User: The target is a cupin type-2 domain-containing protein: MSGKEPYASEDEFKKRVIHYPQVPLTELVPGSNSHLVFGERAMVSFLTMSANSYFPPHRHEAEQIMTVIEGYMDEIIEGKLYRVKKGDVIILPSNIEHGGRLREVDCKVIDIFIPPREDYREKYLKTLEKAKKGKN
The starting design is a 74-residue minibinder: SRRRSDDDDERERRGVLANMRKHIRWIDNNDDFSDALRRQAFEELERFIKFMLRQFPGDEEMEEILRQVRRRLA

This is the structural model for those sequences.
């Protein structure tokens, strides 16, 4: 005897599955825009950084794991340049000073933050508010 | 060894300068920043400009942007 496969309902699916390209873009700094996705104990940022932009050196409590998925850039870690490209994974421990300098091409990365960055959650919620107001 | 063209270096320099100016406007005009976060953003930008001045020593435009940032931090 065979039964129907137990696929989740649409509501169950939407509760757990995010199609990240449809998440509204949040501007993190000028030239850097991200689809931000939040779990309970971690978050994921799907970030595009524009050519000739930079991400100013900063620090945060969250550990960051950055994976370069397209292009290349110079990551600045404790004042030193690391040329990183597609396929590289950069480990940024809690509170290490880091930033980014973009060269002549755009760079796309996936960042994981552990725990979630609450400053990014606040920016995301503001983005949603602005999107609702502009779409009436 | 290979040399980058002077035109490539100047294009990159102009792009960095334009982006630094965009950052100042963005920090000044970001309604979502508290005073503390705004100050932190300018401190971060100051460090980046100083970093770039090691690669472009004496660049007058970068020095002027640095002075603008420092005035906001004073």
């Amino acid at each position: 005897m065979s039964g129907k496969e137990p696929y989740a309902s649409e509501d169950e699916f939407k509760k757990r599955v995010i199609h990240y390209p449809q998440v509204p873009l949040t501007e993190l700094v000028p030239g850097s825009n991200s689809h931000l996705v939040f779990g309970e104990r971690a978050m994921v940022s799907f970030l595009t950084m524009s050519a000739n932009s930079y991400f100013p050196p900063h620090r945060h409590e969250a550990e960051q794991i950055m994976t370069v998925i397209e292009g290349y850039m110079d990551e600045i870690i404790e004042g030193k340049l690391y040329r990183v490209k597609k396929g590289d994974v950069i480990i940024l421990p809690s509170n290490i000073e880091h930033g980014g300098r973009l060269r002549e091409v755009d760079c796309k990365v996936i960042d994981i933050f552990i725990p979630p960055r609450e400053d990014y959650r606040e920016k995301y919620l503001k983005t949603l508010e602005k999107a609702k107001k502009g779409k009436n | 060894s290979r040399r980058r063209s002077d035109d490539d270096d100047e294009r990159e320099r102009r792009g960095v300068l334009a982006n630094m100016r965009k950052h100042i406007r963005w920090i000044d005009n970001n309604d979502d920043f508290s005073d503390a976060l705004r100050r932190q953003a300018f401190e971060e930008l100051e460090r980046f400009i100083k970093f770039m001045l090691r690669q472009f020593p004496g660049d007058e435009e970068m020095e002027e942007i640095l002075r603008q940032v420092r005035r906001r931090l004073a």
Where do they meet?

Advisor: The binder's first two helices lie across target strands and loops, covering a largely nonpolar patch that includes P30, Y54, P56, P57 and I76. Charged target residues such as E97, R101 and R103 border it. All structures and binding outcomes here are in silico predictions from a model, not measurements.

User: What does the binder mutation M52I do, in helix 2?

Advisor: Predicted affinity is essentially unchanged, so the starting design remains the incumbent, the best so far. Methionine rests against target R101, while isoleucine finds no lasting partner, suggesting that this contact contributes little.

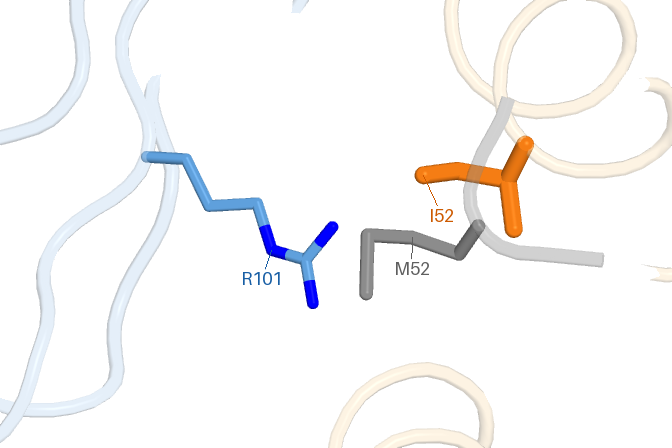
M52I near target R101, with the old side chain gray, the new one orange and target residues blue. Each close-up shows one of several predicted models, with close polar atoms joined by dashes; only those that persist from model to model count as bonds in the text.

User: And R54L/Q55N, further along that helix?

Advisor: The modelled interface holds level, and neither is kept. Binder R54 only grazes target G79, and leucine loses that touch. The shorter N55 gives up glutamine's hydrogen bond to target R101, apparently at little cost.

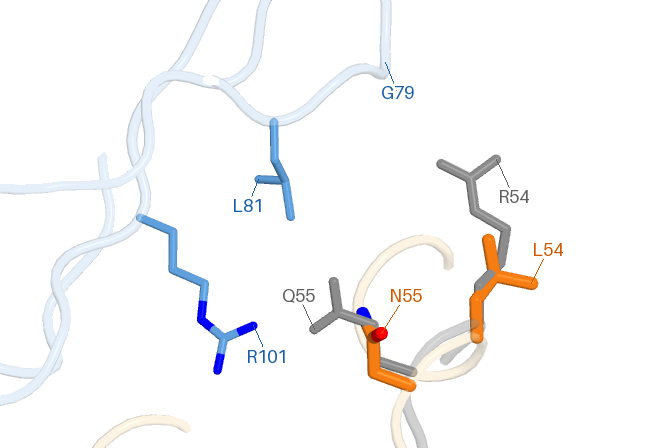
R54L/Q55N with target G79, L81 and R101.

User: What about E44H/L45A?

Advisor: It is expected to hurt, and is dropped. In the incumbent, E44 lies against target H58 and L45 against target Y54. The variant has no reliable docked position, so lost nonpolar cover on the tyrosine is only a possible explanation.

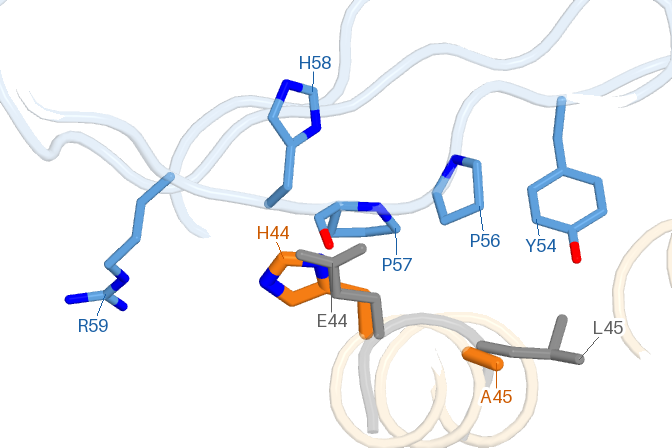
E44H/L45A with target Y54, P56, P57 and H58.

User: How does V16L fare, in helix 1?

Advisor: Predicted affinity increases sharply, making this the incumbent. Neither side chain touches the target consistently, but binder H23 gains a hydrogen bond to target Y54. Leucine suits helices better than valine and may help seat this one, though its own contacts don't explain the gain.

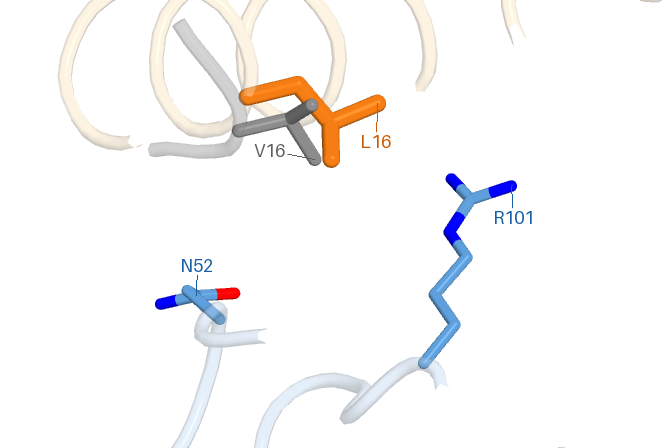
V16L with target N52 and R101.

User: What follows from N19Q/F51Q?

Advisor: The modelled interface deteriorates badly, and both are discarded. Binder N19 hydrogen bonds with target N52 and Y54; the longer glutamine bonds to the backbone of target P30 instead. F51 covers target I76, G79 and L81, whereas polar Q51 hardly reaches that patch. Either change could be responsible.

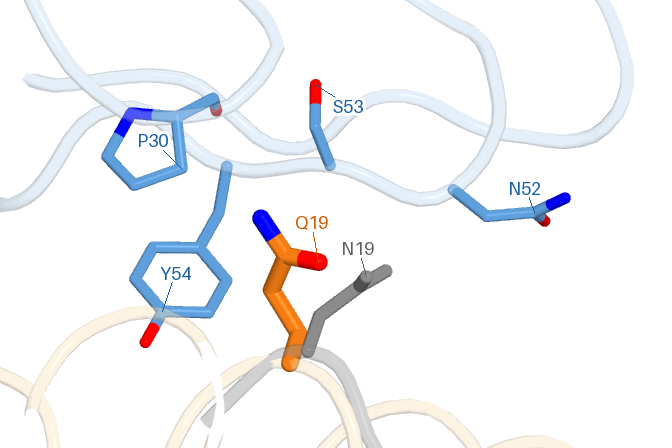
N19Q with target P30, N52, S53 and Y54.

User: And R70E, in helix 3?

Advisor: Predicted affinity stays about the same, as does the incumbent. Neither residue has a steady target contact, which probably explains why reversing the charge is tolerated.

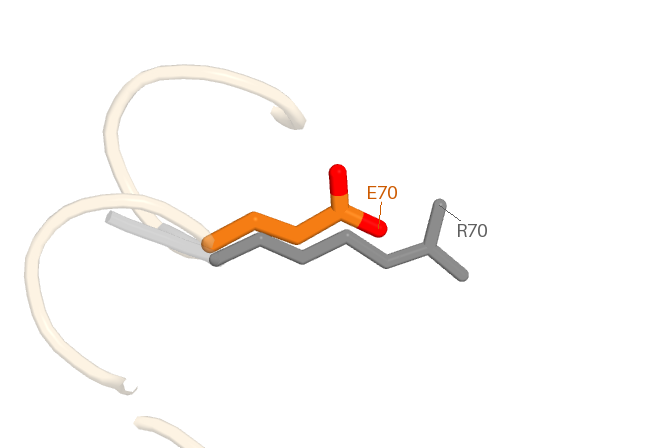
R70E, with no target residue near enough to draw.

User: What happens with M20Q/F48L?

Advisor: This is expected to be a much weaker binder and is set aside. M20 and F48 both press on target Y54, and F48 also covers target P56, P57 and I76. The variant cannot be placed with confidence; making one residue polar and the other smaller plausibly undermines this nonpolar core.

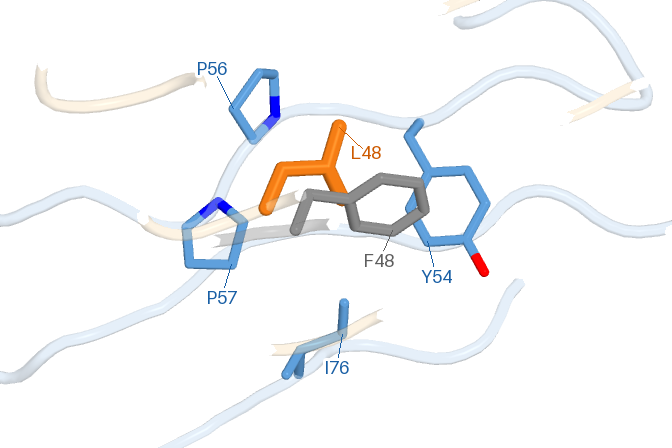
F48L with target Y54, P56, P57 and I76.

User: And F48L/F51Y?

Advisor: Predicted affinity decreases, so both phenylalanines stay. L48 keeps target Y54 and the prolines but loses I76, while Y51 loses target L81. New contacts from binder S34 and L37 around target E122 apparently don't compensate for the thinner packing.

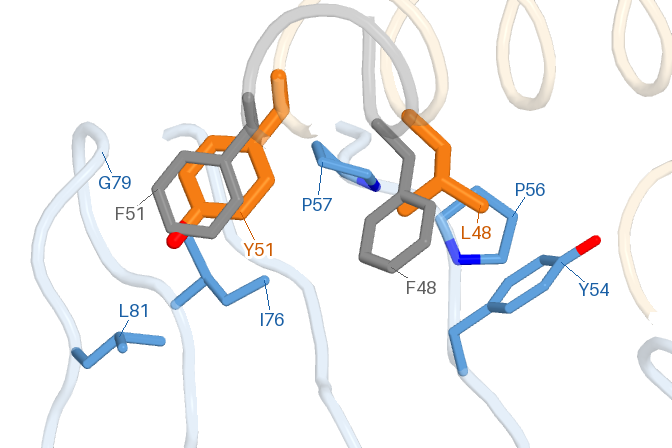
F48L/F51Y with target Y54, P56, P57, I76, G79 and L81.

User: What does the step W26V/R47A bring?

Advisor: A large deterioration of the modelled interface, so the incumbent stands. W26 hydrogen bonds to target E27 and lies over V29 and P30. R47 pairs with target E97 and bonds to the backbone of P57. Small nonpolar side chains cannot supply those bonds, but with no dependable pose, the cause remains uncertain.

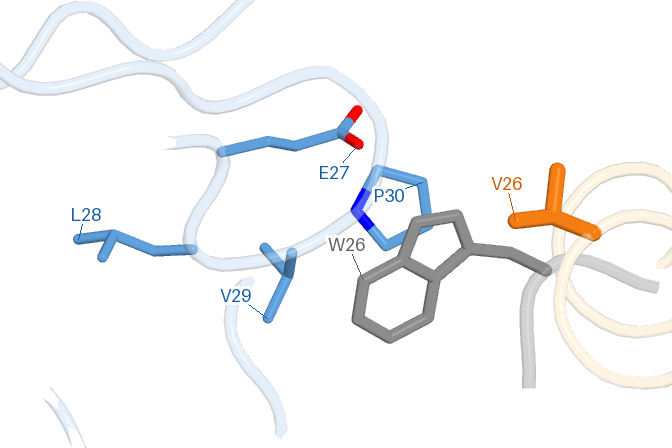
W26V with target E27, L28, V29 and P30.

User: How about E12K/L16I?

Advisor: Predicted affinity decreases steeply, and the pair is rejected. Lysine loses glutamate's salt bridges to target R101 and R103, which would tend to repel it. I16 does reach target Y54, but binder N19 loses its hydrogen bonds and M20 its packing there. Charge reversal and a shifted helix may both contribute.

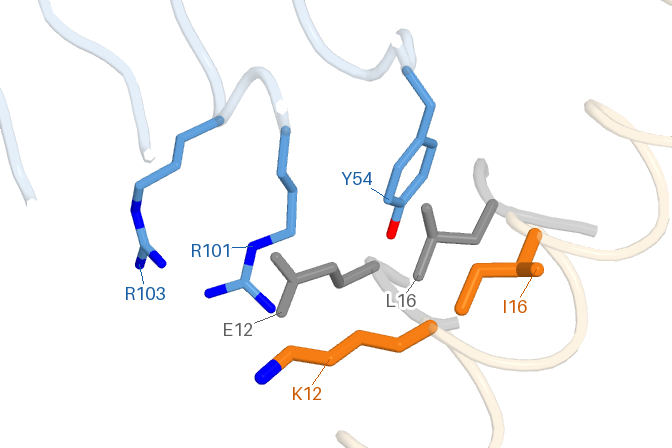
E12K/L16I with target Y54, R101 and R103.

User: And E44F/F51M?

Advisor: These are expected to hurt and are not kept. F44 leaves target H58 for P57, E97 and Y54, while M51 retains only a glancing touch on target L81. The pose shifts too, and binder H23 loses a hydrogen bond to target Y54.

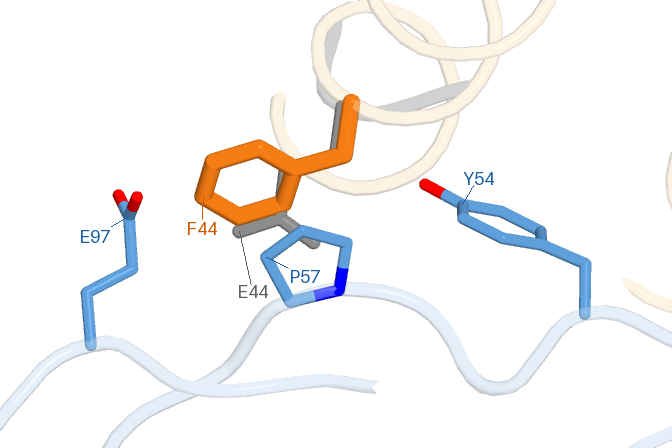
E44F with target Y54, P57 and E97, the old binder overlaid on the new pose.

User: What does E44N do alone?

Advisor: The modelled interface deteriorates, so glutamate stays. It rests on target H58, whereas the shorter, neutral asparagine only brushes P56, P57 and H58. Reduced reach may be the cost in this setting.

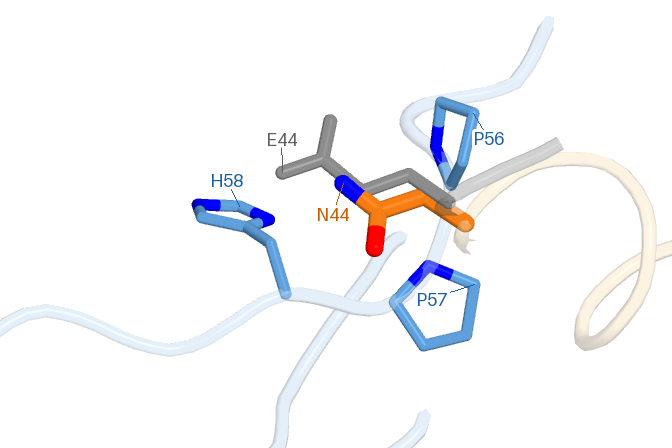
E44N with target P56, P57 and H58.

User: What comes of N19S/L37Q?

Advisor: This is expected to be a stronger binder and becomes the incumbent. S19 preserves the hydrogen bonds with target N52 and Y54 and adds packing on the tyrosine, perhaps because a small residue fits closer. Q37 just reaches target E122, where leucine had no steady contact. Their contributions cannot be separated.

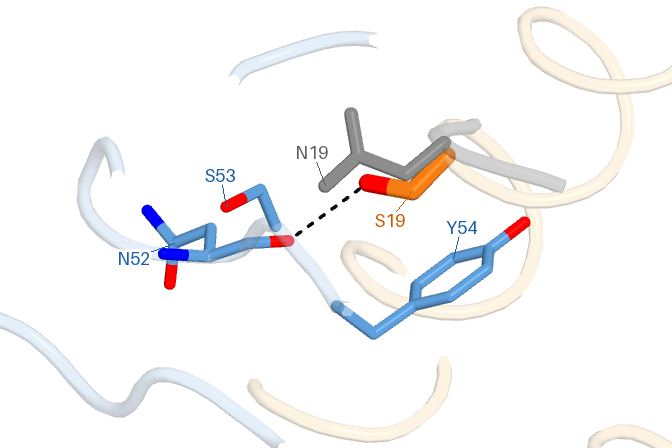
N19S with target N52, S53 and Y54.

User: And R4L/E44N?

Advisor: Predicted affinity hardly moves, and neither is adopted. Position 4 has no stable contact before or after, and N44 again only skims target H58 and the prolines. The contacts don't explain why the earlier penalty is absent.

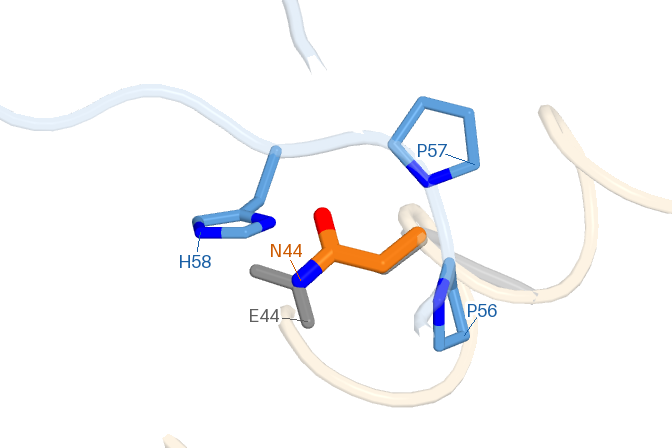
E44N with target P56, P57 and H58.

User: How does A41K/F48M turn out?

Advisor: It is expected to hurt greatly and is discarded. Unlike alanine, K41 puts a positive charge near target K123. M48 touches the same residues as phenylalanine, yet binder S19 and H23 lose hydrogen bonds. Repulsion or the missing rigid ring could be unsettling the fit.

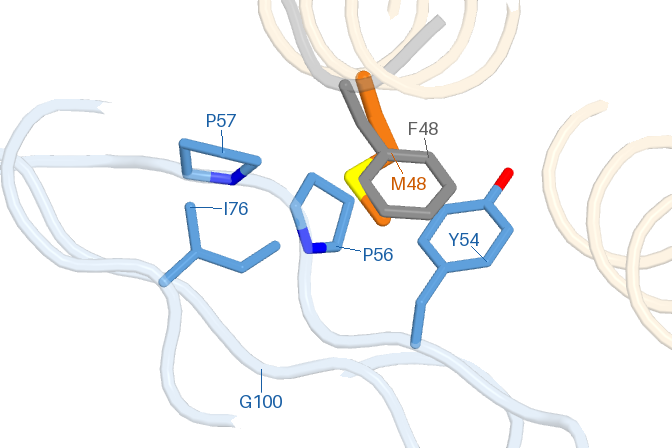
F48M with target Y54, P56, P57 and I76.

User: And E44T/R47H?

Advisor: The modelled interface deteriorates markedly, leaving the incumbent in place. T44 trades target H58 for P56. H47 hydrogen bonds to target E97 but loses arginine's salt bridge and its bond to the P57 backbone, probably because histidine is shorter and mostly neutral.

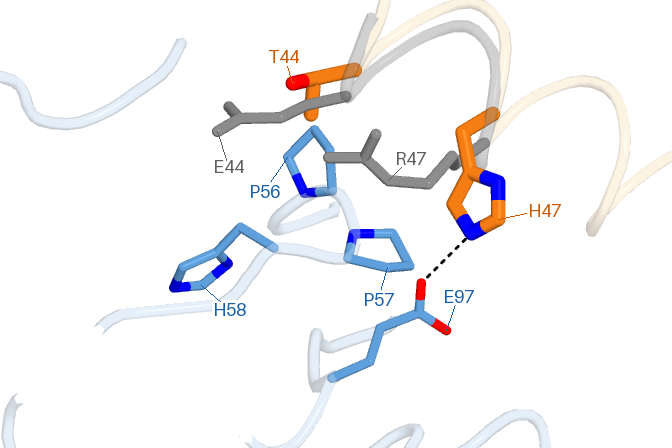
E44T/R47H with target P56, P57, H58 and E97.

User: What about G15I/E44N?

Advisor: Predicted affinity increases, and both are carried forward. Isoleucine settles against target N52, where glycine offered no side chain. N44 now maintains the packing on target H58, and binder R47 gains packing on P57, although S19 loses its bond to target N52. Since E44N gives no gain in earlier steps, I15 is the likelier contributor, but it is never tested alone.

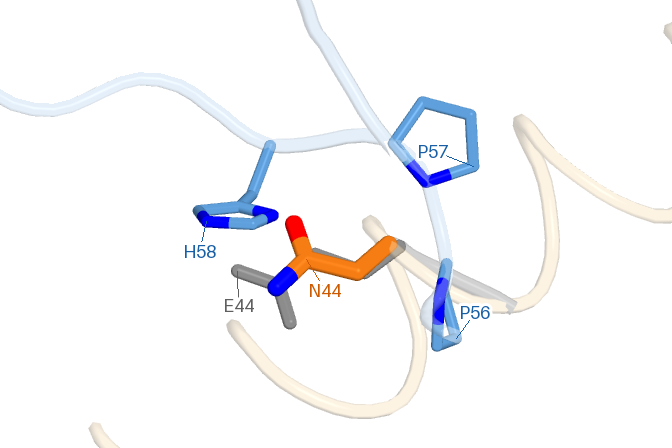
E44N with target P56, P57 and H58.

User: Which design comes out best?

Advisor: The one carrying G15I/V16L/N19S/L37Q/E44N, with a confidently modelled interface and predicted affinity far above the start: SRRRSDDDDERERRILLASMRKHIRWIDNNDDFSDAQRRQAFENLERFIKFMLRQFPGDEEMEEILRQVRRRLA

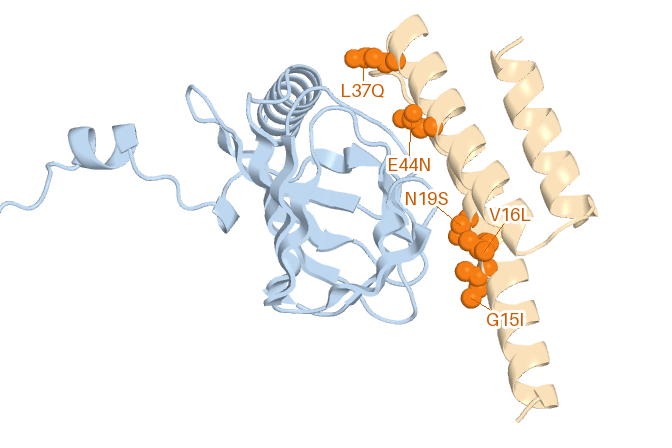
The final complex, with the target pale blue, the binder pale orange and side chains that differ from the start as orange spheres.

User: So what does this target want from a binder?

Advisor: The predictions favor surrounding target Y54 with nonpolar side chains: binder L16, which reaches it in the final design, along with M20, L45 and F48. Small S19 and H23 add hydrogen bonds there. Large aromatics cover the neighboring surface, W26 on target E27 through P30, F48 on P56, P57 and I76, and F51 on I76, G79 and L81.

At the rim, they favor complementary charges: binder E12 facing target R101 and R103, and R47 facing target E97. Binder I15 adds packing on target N52, and Q37 ends up hydrogen bonded to target E122. Binder position 44 depends on context, while 52, 54, 55 and 70 tolerate the changes tried.

They disfavor shrinking or replacing the aromatics, making the core polar, shortening R47, and putting lysine opposite the target's positive residues, though that evidence comes from paired mutations, so each individual preference is an inference.